Student: The target is a ParE-like toxin domain protein from a type II toxin-antitoxin system of Bacillales.

Target sequence: MSKDLLPYQLSKRAGKRLKKIRNSDQPLYQKMNEVITSIRIDPDIGEAKKGDLKGYSCVDVHHRGTNYEICYTVEENEEGELVLVVLLGPRENFYPELKRYLGL

Starting nanobody, numbered sequentially along the chain: EVQLVESGGRLVRTGGSLRLSCAASGRISSIALMGWFRQAPGKEREVVAAISTSSGTTWHADFVKGRFTISRDNAKNTVYLQMNSLKPEDTAVYYCAAIEKGYYLSDSGNYWGQGTQVTVSS

Tutor: Every structure and outcome here is computed, and none is confirmed by experiment.

Student: What does Thr57→Tyr do in the binder's CDR2?

Tutor: The calculation disfavors it. Threonine rests against target Lys3, Leu5 and Ile41, whereas tyrosine loses Leu5, perhaps because its ring fits poorly there. The starting design remains the template, the best so far and the basis for each edit.

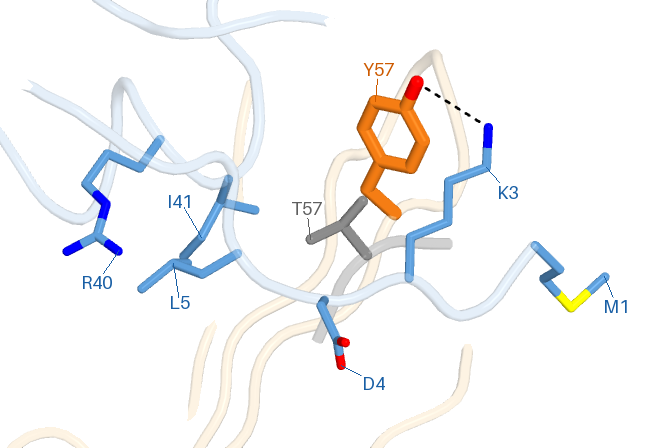
Thr57→Tyr near target Lys3, Leu5 and Ile41, with the old side chain gray, the new one orange and target residues blue. Only one of the repeated predictions is pictured each time, with dashes for its possible hydrogen bonds; the description keeps to bonds found in a majority of the models.

Student: And Gly102→Glu in CDR3?

Tutor: It is predicted to destabilize the complex greatly. Glycine makes a backbone-to-backbone hydrogen bond with target Ile45; with glutamate, no reliable pose emerges. That close approach may leave no room for a side chain.

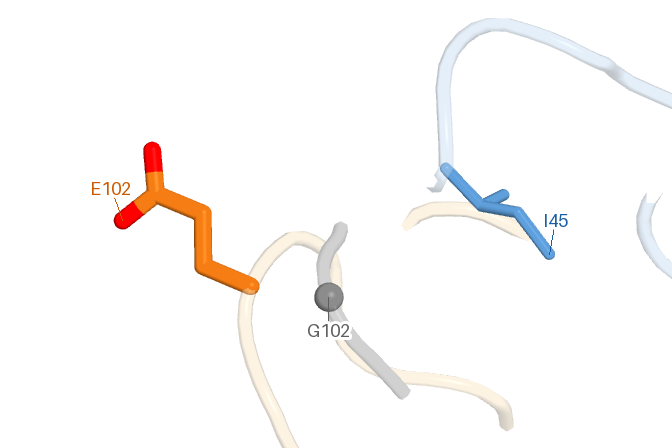
Gly102→Glu beside target Ile45.

Student: What about Ala32→Phe + Leu105→Lys?

Tutor: The pair is disfavored. In CDR1, phenylalanine presses on target Asp42, Asp44 and Ile45, a patch alanine only grazes. In CDR3, however, position 105 loses its backbone hydrogen bond to target Ser38. The binder shifts, and its Arg45 gains a salt bridge with target Glu34. Neither edit can be blamed alone.

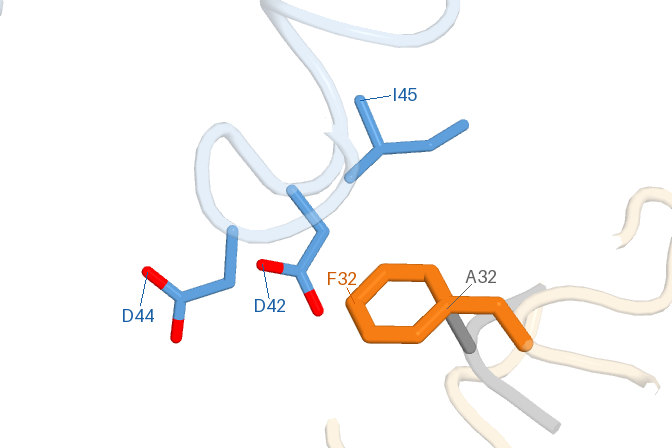
Ala32→Phe beside target Asp42, Asp44 and Ile45.

Student: How does Leu33→Thr + Ser106→Arg fare?

Tutor: It is strongly disfavored. In the template, Leu33 in CDR1 contacts target Ser38 and Ile41, while Ser106 in CDR3 brushes target Glu34. The new design cannot be placed confidently, so whether the smaller, polar threonine or the bulky arginine is responsible stays unclear.

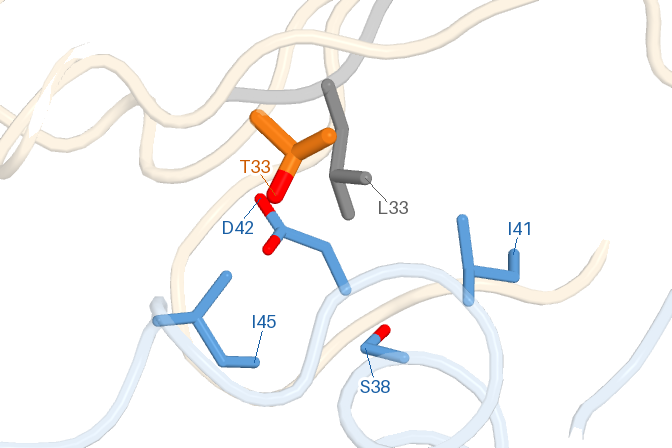
Leu33→Thr near target Ser38 and Ile41.

Student: And Gly56→Arg + Thr57→Val?

Tutor: A large destabilization is predicted. Binder Gly56 originally skims target Ser2 and Lys3, next to the Thr57 contacts. Valine keeps threonine's shape without its hydroxyl, and arginine adds bulk and charge, but there is no dependable pose to show which matters.

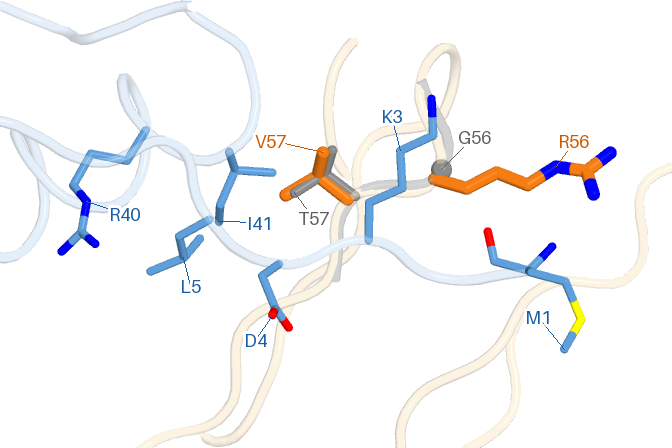
Gly56→Arg + Thr57→Val near target Lys3, Leu5 and Ile41.

Student: What happens with Tyr104→Asn?

Tutor: The calculation strongly disfavors it. This CDR3 tyrosine lies against target Lys31, Val35 and Val61, and with asparagine the docking becomes uncertain. A short amide probably cannot cover the valines and lysine's hydrocarbon stem as a ring does.

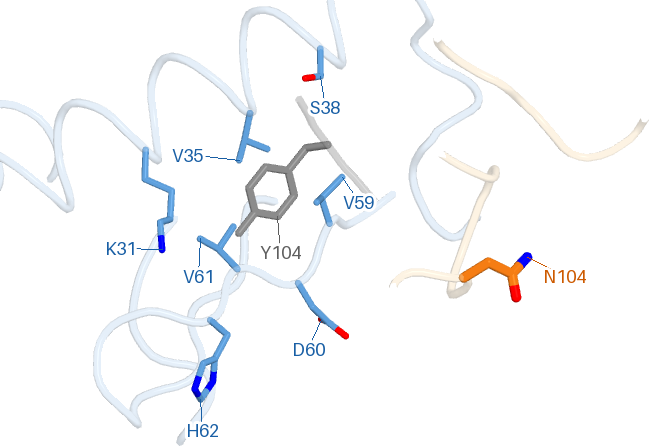
Tyr104→Asn, laid onto the template's pose, near target Lys31, Val35 and Val61.

Student: What about Leu33→Tyr?

Tutor: It is predicted to destabilize the complex severely. Leucine's fit against target Ser38 and Ile41 gives way to no trustworthy arrangement, suggesting the ring is too large here.

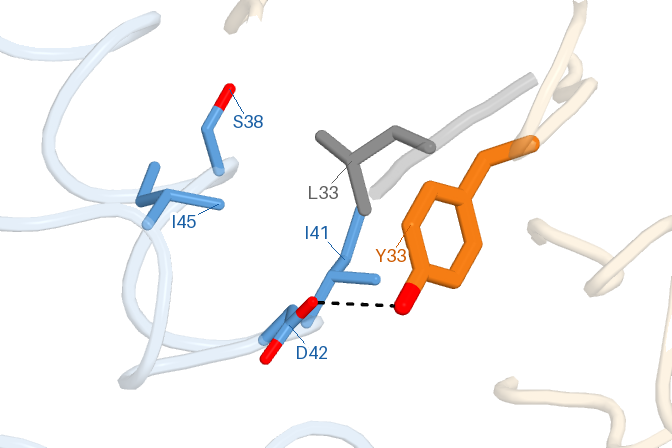
Leu33→Tyr beside target Ser38 and Ile41.

Student: And Leu33→Ile + Thr53→Arg?

Tutor: This design is favored and becomes the template. Isoleucine keeps target Ser38 and Ile41 and adds Asp42 and Ile45, while binder Gly56 gains a backbone hydrogen bond with target Lys3. Position 53 in CDR2 has no consistent target contact before or after. Isoleucine's branching may suit this surface, though the two edits share the result.

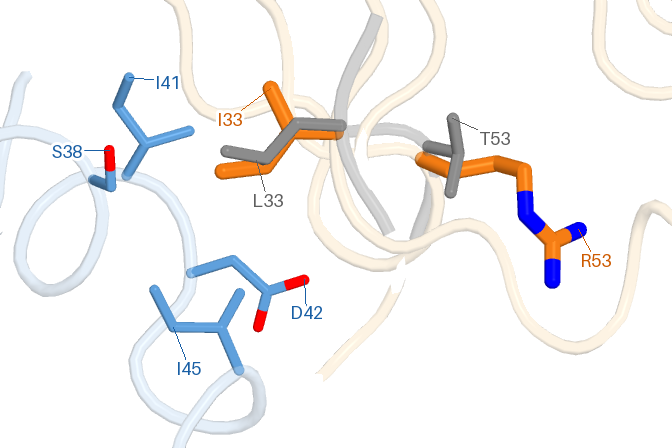
Leu33→Ile + Thr53→Arg, with target Ser38, Ile41, Asp42 and Ile45.

Student: What does Ile33→Tyr do on this template?

Tutor: It is heavily disfavored. Isoleucine nestles among target Ser38, Ile41, Asp42 and Ile45, but tyrosine again leaves the binder's placement unresolved, consistent with limited space.

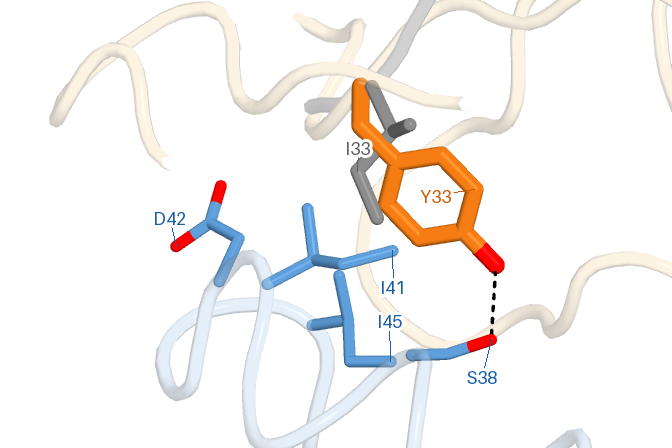
Ile33→Tyr among target Ser38, Ile41, Asp42 and Ile45.

Student: How about Lys101→Ile in CDR3?

Tutor: It is predicted to destabilize the complex. Lysine lightly touches target Asp44 and Ile45; isoleucine leans more firmly on Ile45 alone. Losing a positive charge near the aspartate may outweigh the added packing.

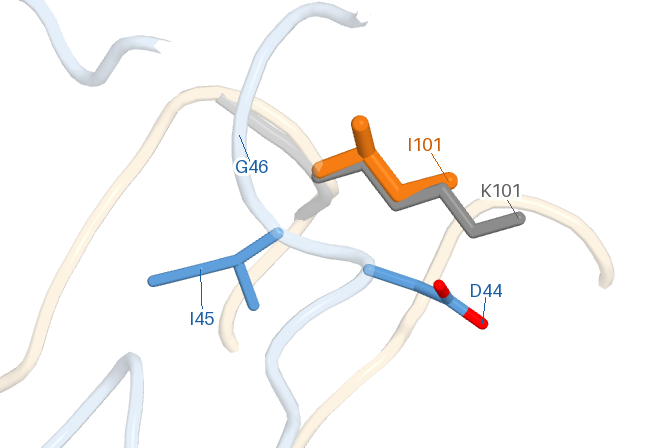
Lys101→Ile near target Asp44, Ile45 and Gly46.

Student: And Tyr103→Lys?

Tutor: The calculation favors it, so Lys103 joins the template. Both residues at this CDR3 position merely graze target Ile45, and the contacts do not explain the gain.

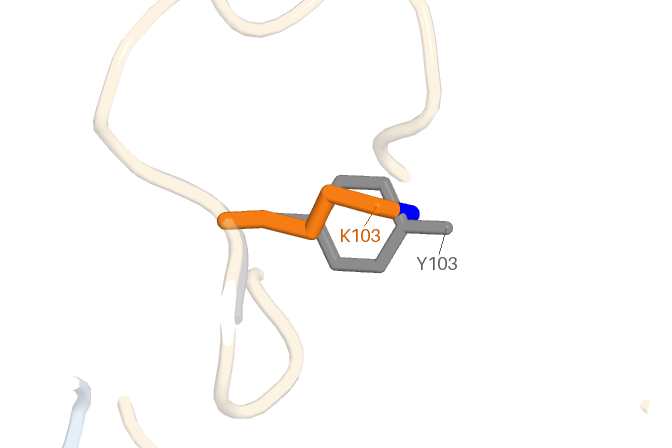
Tyr103→Lys, with no target residue close enough to be drawn.

Student: What comes of Tyr104→Asp + Ser106→Gly?

Tutor: The pair is strongly disfavored. Tyrosine's packing on target Lys31, Val35 and Val61 is replaced by a negative charge near target Asp60, which probably repels it. Position 106 trades a hydrogen bond to target Glu34 for a backbone one to Lys31. Binder Leu105 gains nonpolar contacts but loses its bond to target Ser38.

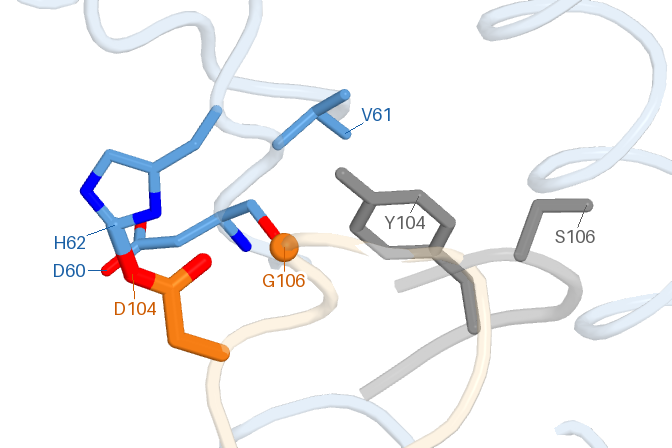
Tyr104→Asp + Ser106→Gly near target Asp60, Val61 and His62, with the old binder laid onto the new pose.

Student: What about Ile33→Met?

Tutor: Destabilization is predicted. Methionine retains target Ser38 and Ile41 but gives up Asp42 and Ile45, and binder Ser52 loses its Ile41 contact and its hydrogen bond to Asp42. Shape seems to matter as well as hydrophobicity.

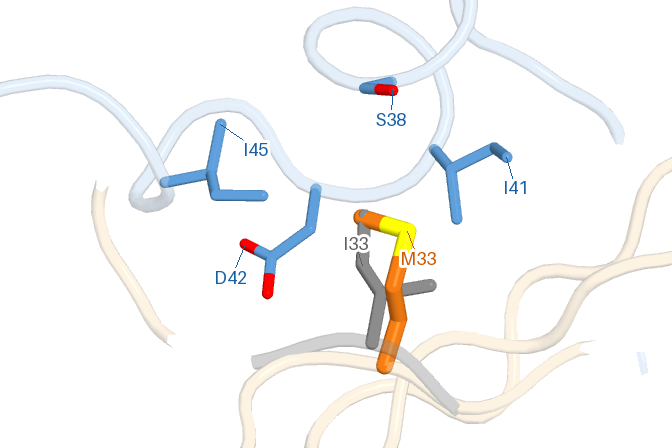
Ile33→Met near target Ser38, Ile41, Asp42 and Ile45.

Student: And Ile51→Pro + Leu105→Asp?

Tutor: The calculation disfavors this by a wide margin. Position 51 loses its faint touch on target Ile41, and position 105 leaves target Ser38 for His62. The binder shifts, gaining polar contacts elsewhere but losing some packing by its Ile33 and Ser52. Proline could distort CDR2, or aspartate could be unwelcome in leucine's place; this design cannot distinguish them.

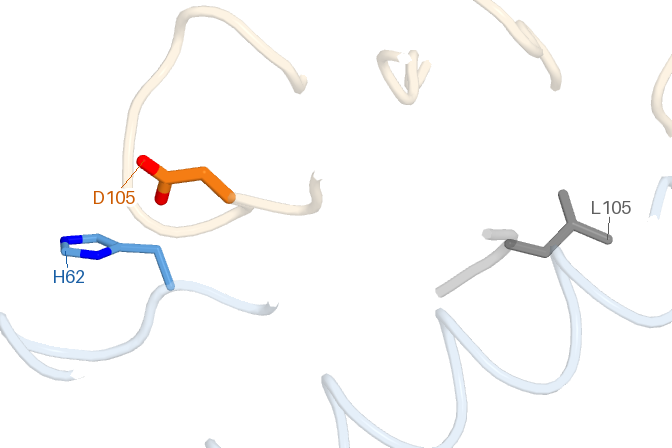
Leu105→Asp near target His62, with the old binder laid onto the new pose.

Student: How does Thr57→Asp fare?

Tutor: It is disfavored. Aspartate forms a salt bridge with target Lys3 but abandons Leu5 and Ile41. Hydrogen bonds from binder Ser52 to target Asp42 and binder Thr58 to target Lys3 also disappear. One charge pair apparently cannot repay those losses.

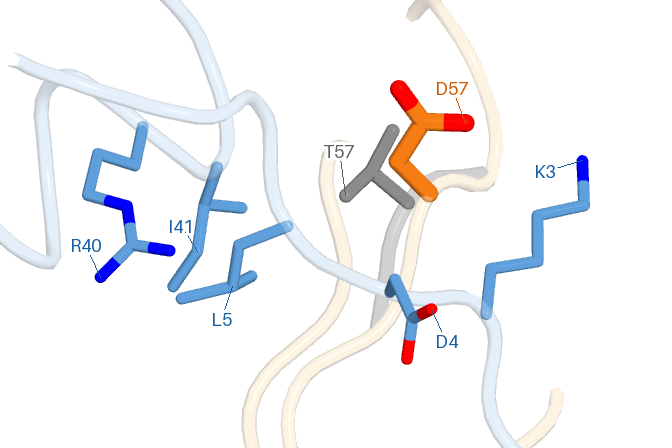
Thr57→Asp beside target Lys3, Leu5 and Ile41.

Student: What about Ser52→Leu + Leu105→Thr?

Tutor: They are predicted to destabilize the complex greatly, and no convincing pose remains. Leucine lacks the hydroxyl with which serine can bond to target Asp42, while threonine might disturb the backbone bond from position 105 to target Ser38. Either could contribute.

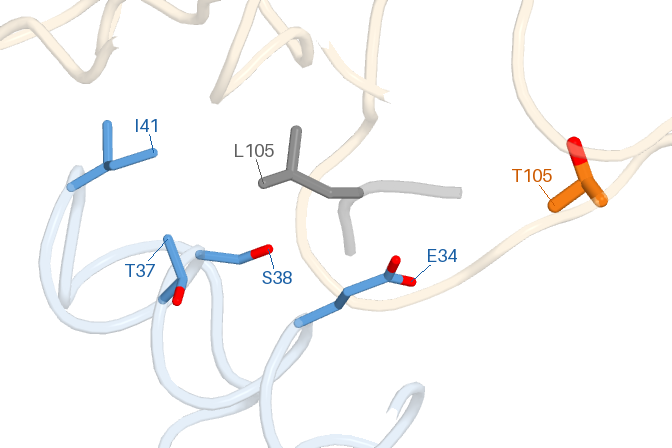
Leu105→Thr, laid onto the template's pose, near target Thr37 and Ser38.

Student: And Ser106→Asn?

Tutor: The prediction is essentially unchanged. Asparagine preserves the hydrogen bond to target Glu34 and adds packing against it, without evident benefit. The template keeps serine.

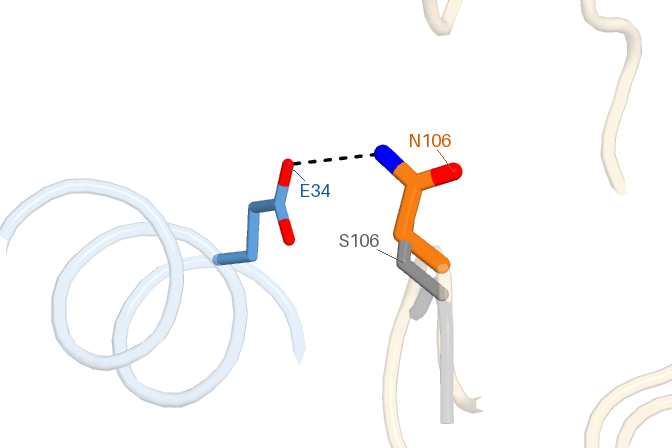
Ser106→Asn beside target Glu34.

Student: What does Thr57→Glu do?

Tutor: It is strongly disfavored. Glutamate keeps only target Lys3, while binder Ser52 loses its bond to target Asp42 and binder Tyr104 leaves target Lys31. Like tyrosine and aspartate here, it misses target Leu5, suggesting that compact, uncharged threonine fits this patch better.

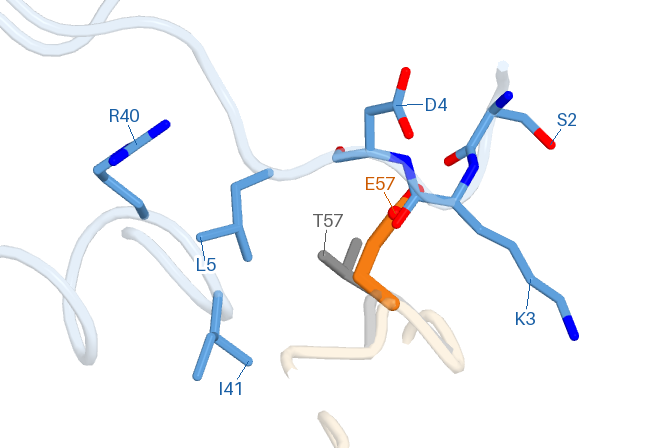
Thr57→Glu near target Lys3, Leu5 and Ile41.

Student: And Ala32→Leu?

Tutor: It is predicted to stabilize the complex and enters the template. Alanine scarcely reaches target Asp42 and Ile45, whereas leucine settles against Asp44 and Ile45. Binder Lys101 also gains hydrogen bonds to the backbone of target Asp44 and Gly46. The longer nonpolar side chain plausibly fills space beside this loop.

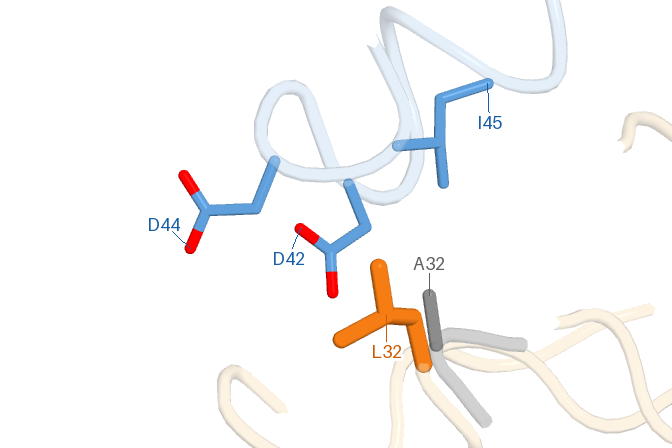
Ala32→Leu beside target Asp42, Asp44 and Ile45.

Student: Which design is best overall?

Tutor: The one carrying Ala32→Leu + Leu33→Ile + Thr53→Arg + Tyr103→Lys. The calculation strongly favors it over the start, and its interface is confidently predicted.

Final sequence: EVQLVESGGRLVRTGGSLRLSCAASGRISSILIMGWFRQAPGKEREVVAAISRSSGTTWHADFVKGRFTISRDNAKNTVYLQMNSLKPEDTAVYYCAAIEKGKYLSDSGNYWGQGTQVTVSS

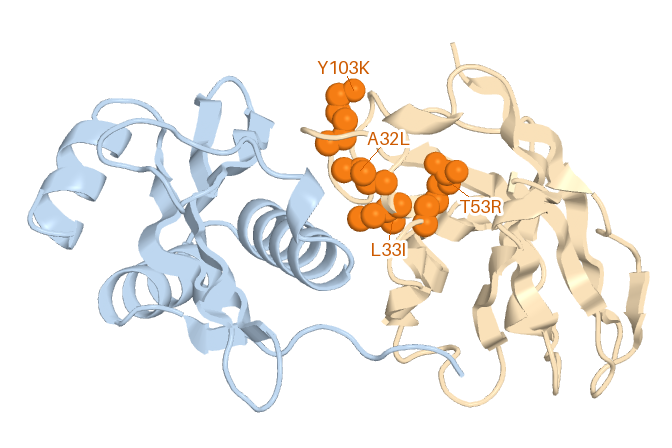
The whole final complex, with the target pale blue, the binder pale orange and side chains that differ from the start as orange spheres.

Student: So what does this target want from a binder?

Tutor: The predictions favor branched nonpolar side chains in CDR1: Leu32 against target Asp44 and Ile45, and Ile33 against target Ser38, Ile41, Asp42 and Ile45. Around CDR2, they favor keeping small, polar Ser52 for target Asp42, and Thr57 for target Lys3, Leu5 and Ile41. Binder Trp59 covers target Leu5, Thr37 and Ile41, and binder Thr58 pairs its backbone with target Lys3, though neither is varied.

In CDR3, they favor Lys101 and Gly102 along the target's Asp44–Gly46 loop, aromatic Tyr104 over target Val35 and Val61, Leu105 with its backbone bond to target Ser38, and a small hydrogen-bonding residue at 106 for target Glu34.

They argue against tyrosine or methionine at binder position 33, tyrosine or acids at 57, isoleucine at 101, glutamate at 102 and short polar residues at 104. Every replacement of Leu105 is disfavored too, though always alongside another edit.